User: The target is the phosphatase NudJ from Gammaproteobacteria: MRWYPHQTVAVVIEKPGATDHPQFLIVEEISGGQVVFNQPAGHLEANESLMQAAVREALEETAWHVELTGFVGVYQSKSTDSGECYIRNCFAARAVREDAGRKLDTDIIRTHWLSLPQLQVRQAQLRSPAVIAVIEDYLNGQVYPLSLVRNLGQA

The starting design is a 72-residue minibinder: NSDEADDRAAQEKIMEGASKAKTLKQFLNLLARLLDLADEIFERNGGKEGMITQETIQALIKAFMDSQRRQQ

A model of the two together, with the target as the first chain:
């Protein structure tokens, strides 16, 4: 019975064509009976890479097909509810095409395009401190080449 | 249109969450979000009553109260 953390992915997706203030694709969801705001995010599943998981979660939670453009970082935190360790592998992506009419995942209320100030106003409702931290790091230029994250599976 | 479908889907998700609430705090937080959604839809529809009605809210409150009595 080996201890292991939650291995998750998250995606920072900036709104296409916005030039005044960057806006990000944010998921409004129900978690533990509470309405929270988060990046599109979820667990790595069997038989997929981290990059595949990031693209899959964006599609499932927002109906957006995305193209990954970089890697923002690895964010470790503890859940305030369970105290469990979460490893969030965060990618940056470009929104390519919305799959209109796609039914979203069960706990997703809706999506929003929100700026950093709009997220800061909602700080008490964020899924974790990582939501703002990732966007601040992204806006400060912290984006690494995707080649940093290598899939050495059975290719 | 897509706004109406999106509003309906959001309403259904919040209402489903509220029906599953185990504590008063959880229920009230979800009810508050449902009321905010009702206000957003009302304003967007030019002051006309939308998909979320007073009857909808009253039914959710009743169902939650009934569920709490069963848990006593």
């Amino acid at each position: 019975m080996r201890w292991y953390p939650h291995q998750t992915v998250a995606v920072v997706i900036e709104k296409p064509g916005a030039t005044d203030h960057p806006q990000f694709l944010i998921v409004e969801e129900i978690s533990g009976g509470q309405v929270v705001f988060n990046q599109p995010a979820g667990h790595l599943e069997a038989n997929e890479s981290l990059m595949q998981a990031a693209v899959r979660e964006a599609l499932e939670e927002t109906a957006w097909h995305v193209e990954l453009t970089g890697f923002v970082g690895v964010y470790q935190s503890k859940s305030t509810d369970s105290g469990e360790c979460y490893i969030r592998n965060c990618f940056a992506a470009r929104a390519v095409r919305e799959d209109a009419g796609r039914k979203l995942d069960t706990d997703i209320i809706r999506t929003h395009w929100l700026s950093l100030p709009q997220l800061q106003v909602r700080q008490a409702q964020l899924r974790s401190p990582a939501v703002i931290a990732v966007i601040e790091d992204y806006l400060n230029g912290q984006v690494y080449p995707l080649s940093l994250v290598r899939n050495l599976g059975q290719a | 249109n897509s706004d109406e479908a999106d509003d309906r889907a959001a309403q259904e998700k919040i209402m489903e969450g509220a029906s599953k609430a185990k504590t008063l705090k959880q229920f009230l937080n979800l009810l508050a979000r449902l009321l905010d959604l009702a206000d957003e839809i009302f304003e967007r529809n030019g002051g006309k009553e939308g998909m979320i009605t007073q009857e909808t809210i009253q039914a959710l409150i009743k169902a939650f109260m009934d569920s709490q009595r069963r848990q006593q």

Where does it sit?

Reply: Its first two helices lie against target strands and loops, covering hydrophobic Ile30, Val35 and Ile109 alongside charged Glu28 and Arg110. All structures and binding effects here are computed from modelled interfaces rather than measured.

User: What does N29S do in helix 2?

Reply: Predicted affinity is about the same, so the start remains the current lead. Binder Asn29 only grazes target Gln34, and serine makes no lasting contact.

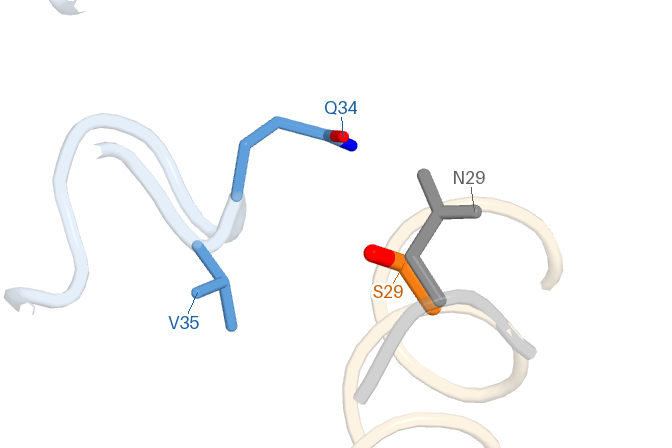
N29S, with the old side chain gray, the new one orange, and target Gln34 and Val35 blue. Each close-up shows one of several predicted models, with close polar atoms joined by dashes; the description keeps to bonds found in a majority of the models.

User: And G17E, in helix 1?

Reply: It scores far below the current lead. Binder Gly17 brushes target Ile30, whereas the glutamate variant has no reliable pose. There is probably little room for a charged side chain beside that hydrophobic residue.

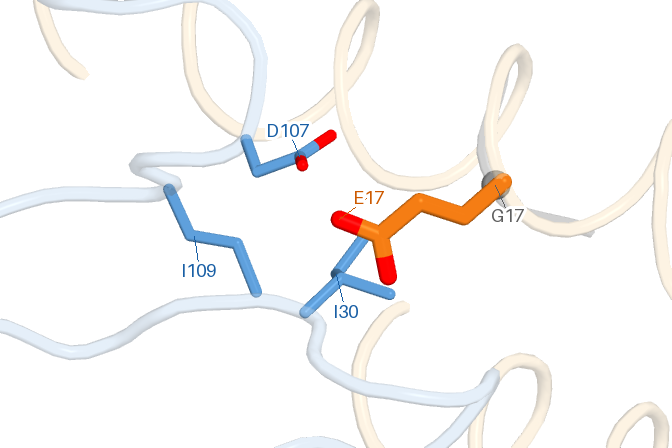
G17E overlaid on the earlier pose, near target Ile30, Asp107 and Ile109.

User: What about R33N, in helix 2?

Reply: The predicted effect is strongly negative. Binder Arg33 forms a salt bridge with target Glu28 and rests on Val35; with asparagine, no placement is dependable. Losing those contacts may be responsible.

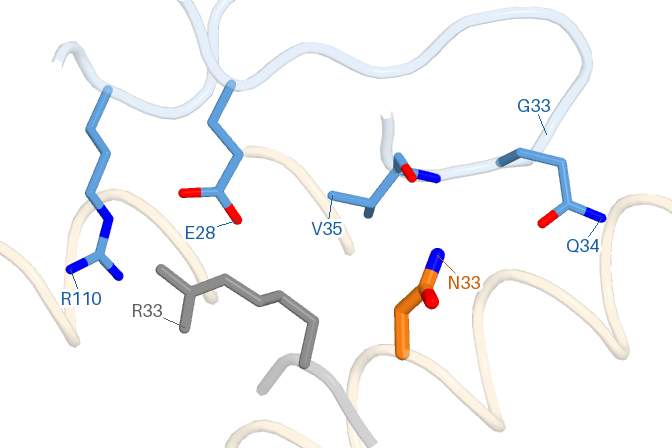
R33N beside target Glu28, Val35 and Arg110.

User: Suppose one step combines D6K/K13R/N29S?

Reply: That is computed to be favorable and becomes the current lead. In helix 1, position 6 trades a salt bridge with target Arg110 for one with Glu98. Position 13 shifts its hydrogen bonds from the target backbone at Asp105 and Thr106 to Leu104 and Ile108. Binder Ser29 has no steady partner and was neutral alone, but the other two swaps cannot be judged separately.

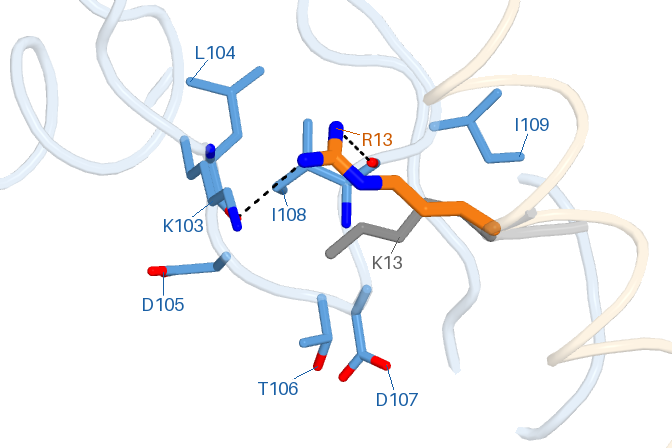
K13R along the target stretch from Lys103 to Ile109.

User: How does I14M fare in helix 1?

Reply: Predicted affinity is lower. Methionine keeps isoleucine's contact with target Ile109 and reaches Val35. Binder Arg13 gains a hydrogen bond to the target backbone at Ile109, while binder Gln26 loses one at Gly32. The longer side chain may shift how the helices sit.

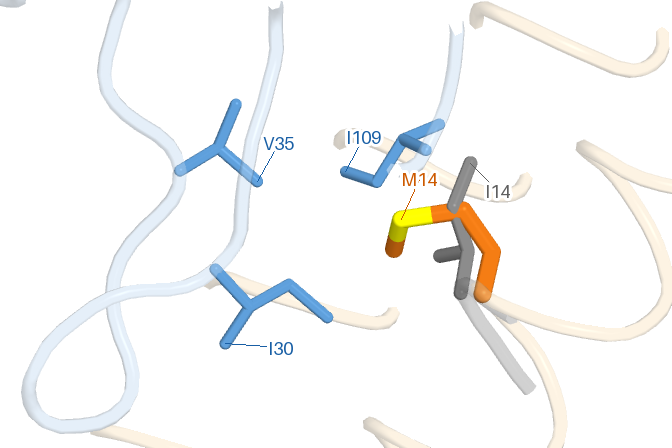
I14M with target Ile30, Val35 and Ile109.

User: And Q26F, in helix 2?

Reply: It is a much poorer predicted binder, with no trustworthy pose. Binder Gln26 lies against target Gly33 and hydrogen-bonds to the Gly32 backbone. A bulky ring plausibly fits this glycine loop badly.

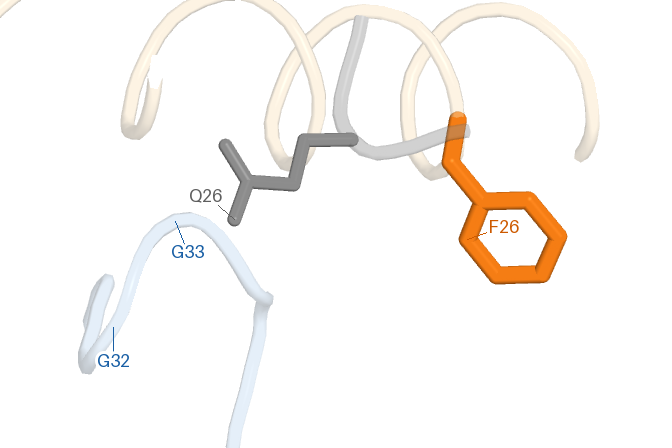
Q26F overlaid on the earlier pose, beside target Gly32 and Gly33.

User: What happens with R13V?

Reply: It scores above the current lead and replaces it. Arginine's hydrogen bonds to the target backbone give way to valine nestling against Asp107, Ile108 and Ile109. A compact nonpolar group seems to suit this surface better than a long, flexible, charged one.

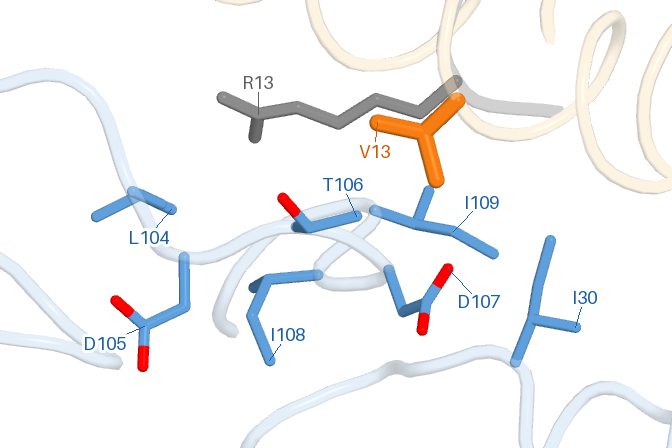
R13V with target Leu104, Asp107, Ile108 and Ile109.

User: How about V13N/L30K/R33W?

Reply: This step is computed to be highly unfavorable, leaving the pose uncertain. It puts polar groups where binder Val13 and Leu30 cover target Ile109 and Ile30, and removes the salt bridge to target Glu28. Any of these could contribute.

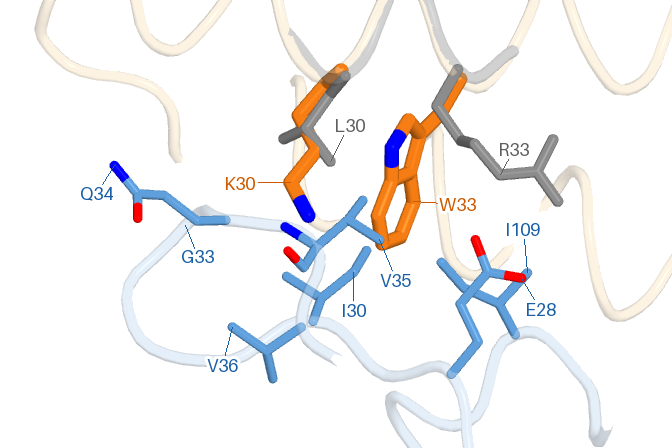
R33W and L30K overlaid on the earlier pose, near target Glu28, Ile30 and Val35.

User: What does L37W do in helix 2?

Reply: The predicted effect is negative. Tryptophan leans on target Arg110, which leucine only skims, so the contacts alone do not explain the loss.

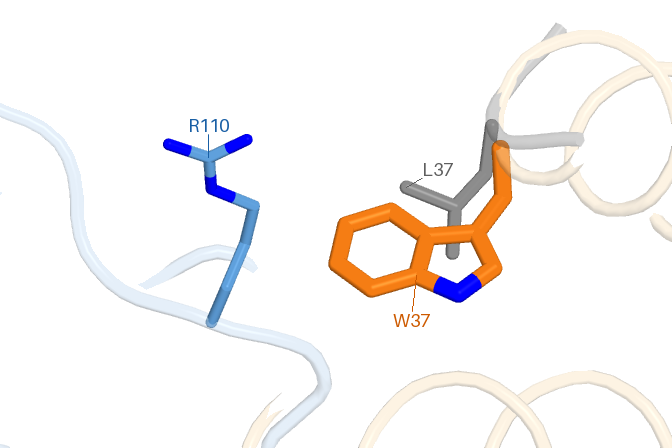
L37W beside target Arg110.

User: And I14R/L37A/E40R?

Reply: Predicted affinity is far lower, and no convincing pose emerges. A charge replaces binder Ile14 against target Ile109, position 37 shrinks, and binder Glu40's salt bridge with target Arg110 becomes a potential repulsion. The blame cannot be divided among them.

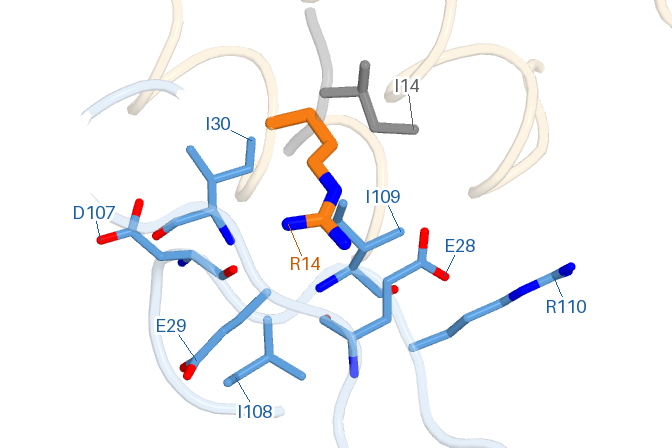
I14R overlaid on the earlier pose, near target Ile30, Ile109 and Arg110.

User: What about R33S?

Reply: It is a better predicted binder and becomes the current lead. Serine replaces the salt bridge to target Glu28 with a hydrogen bond, still touches Val35, and removes a positive charge near Arg110. Binder Arg44 no longer crowds that arginine either, and binder Ala10 settles against it. Binder Lys25 and Ser29 gain contact with target Gln34, though binder Gln26 loses its backbone hydrogen bond. Asparagine also removed the charge yet fared badly, so serine's small size, or the swaps carried forward since then, probably matters.

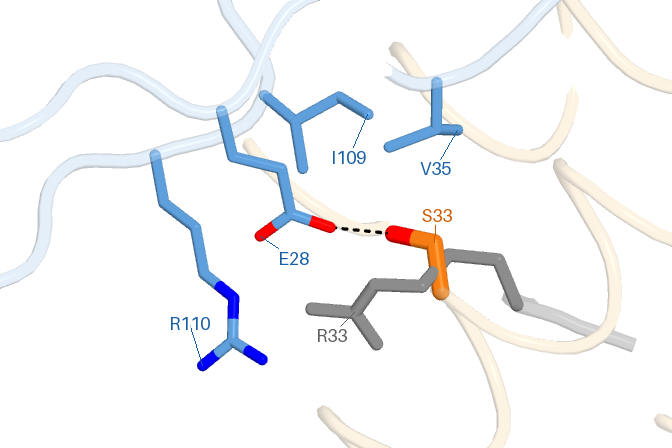
R33S with target Glu28, Val35 and Arg110.

User: How does S29M compare?

Reply: It scores below the current lead. Binder Ser29 now hydrogen-bonds to the backbone of target Val35. Methionine touches target Gln34, Val35 and Gln125 but cannot make that bond, and binder Lys25 and Ser33 lose packing. Its bulk may hold the helix away.

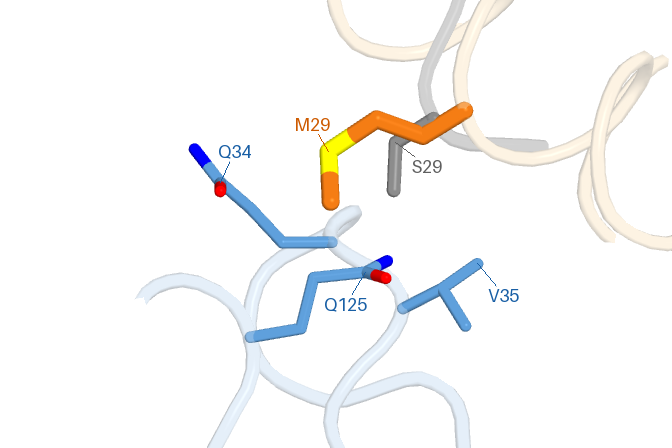
S29M with target Gln34, Val35 and Gln125.

User: And Q26E?

Reply: The predicted effect is neutral, so glutamine stays. Both side chains rest on target Gly33, suggesting that a charge is tolerated when the shape is kept.

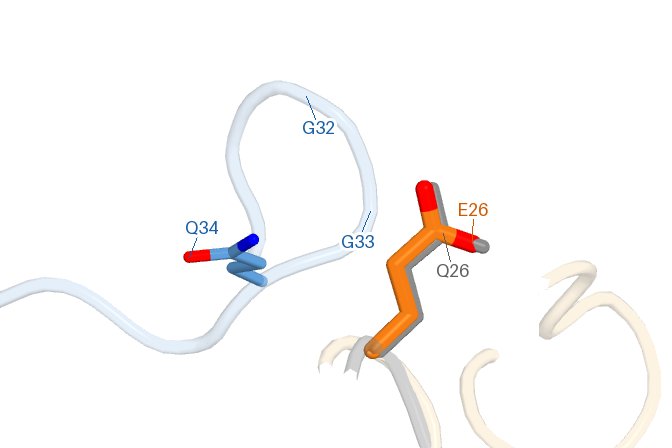
Q26E beside target Gly32, Gly33 and Gln34.

User: What comes of A10V/K25R/L37R?

Reply: It scores far below the current lead and cannot be placed confidently. Binder Ala10 sits against target Ile109 and Arg110, binder Lys25 against Gln34, and binder Leu37 against Arg110. Crowding at 10 or repulsion at 37 is plausible, but neither is isolated.

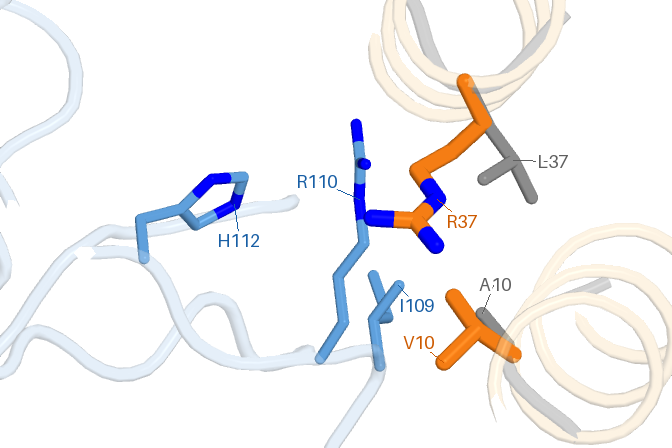
A10V and L37R overlaid on the earlier pose, near target Ile109, Arg110 and His112.

User: What about K25P, in helix 2?

Reply: Predicted affinity is essentially unchanged, and lysine stays. Proline keeps only a glancing contact with target Gln34, so lysine's packing there appears dispensable.

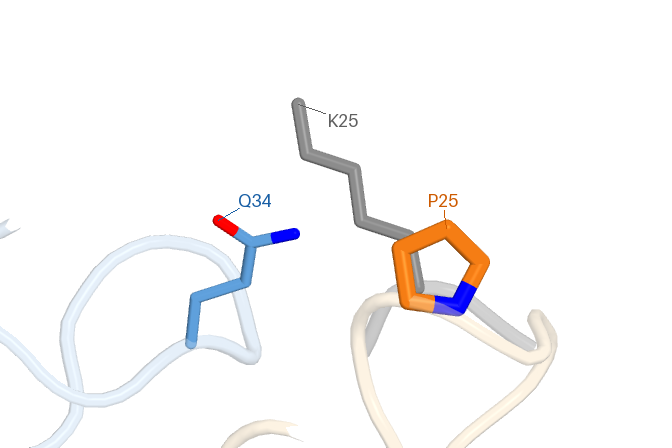
K25P beside target Gln34.

User: And V13R/S29A/R69K?

Reply: The combination is computed to be unfavorable. Binder Arg13 keeps valine's partners and adds a hydrogen bond to the backbone of target Thr106. Binder Ala29 touches target Val35 without serine's hydrogen bond, and binder Lys25 and Ser33 lose packing. Position 69, in helix 3, stays off the interface, making the other swaps likelier causes.

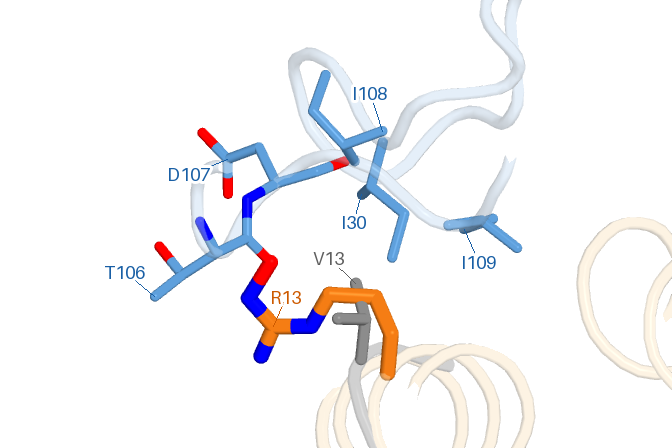
V13R with target Thr106, Asp107, Ile108 and Ile109.

User: How does K6Y do?

Reply: It is a poorer predicted binder. Lysine's salt bridge with target Glu98 gives way to faint contacts from Glu98 to Gly101, which apparently do not compensate.

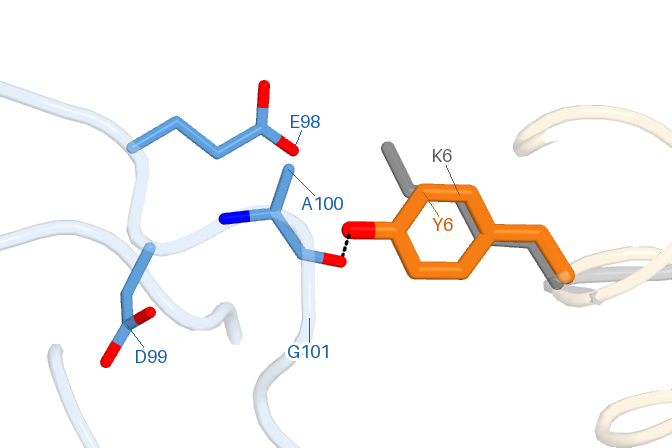
K6Y near target Glu98, Asp99, Ala100 and Gly101.

User: And E40Q, in helix 2?

Reply: It scores about level with the current lead, which stands. A hydrogen bond replaces the salt bridge to target Arg110 and seems to serve as well.

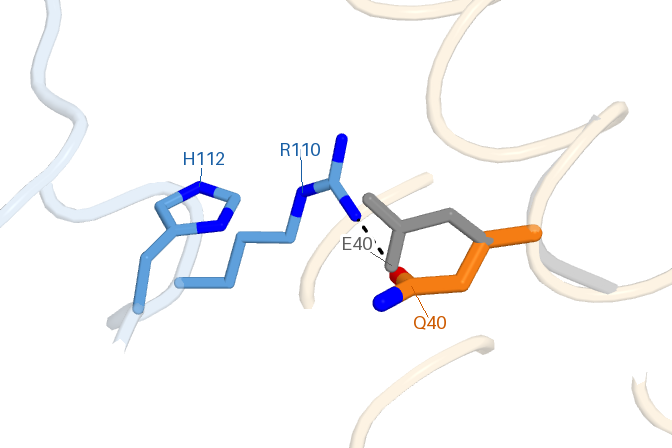
E40Q with target Arg110 and His112.

User: Which design ranks highest overall?

Reply: The one carrying D6K/K13V/N29S/R33S, with a confidently modelled interface and far higher predicted affinity than the start: NSDEAKDRAAQEVIMEGASKAKTLKQFLSLLASLLDLADEIFERNGGKEGMITQETIQALIKAFMDSQRRQQ

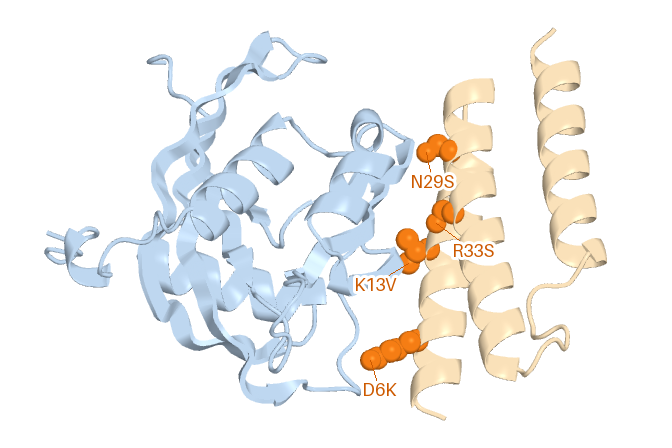
The whole complex, with the target pale blue, the binder pale orange and side chains that differ from the start as orange spheres.

User: So what does this target want from a binder?

Reply: The predictions favor modest nonpolar side chains over target Ile30, Val35 and Ile109, supplied by binder Ala10, Val13, Ile14 and Leu30. They also favor small hydrogen-bonding groups on helix 2, with Ser29 meeting the target's Val35 backbone and Ser33 its Glu28. Around these, binder Lys6 pairs with target Glu98, and either glutamate or glutamine at 40 suits target Arg110. Position 25 seems permissive.

They disfavor large rings at binder positions 6, 26 and 37, methionine at 14 or 29, and, in the starting background, glutamate at 17 or asparagine at 33. Charges on the hydrophobic patch and positive groups near target Arg110 also look best avoided, though that evidence comes mostly from combined swaps.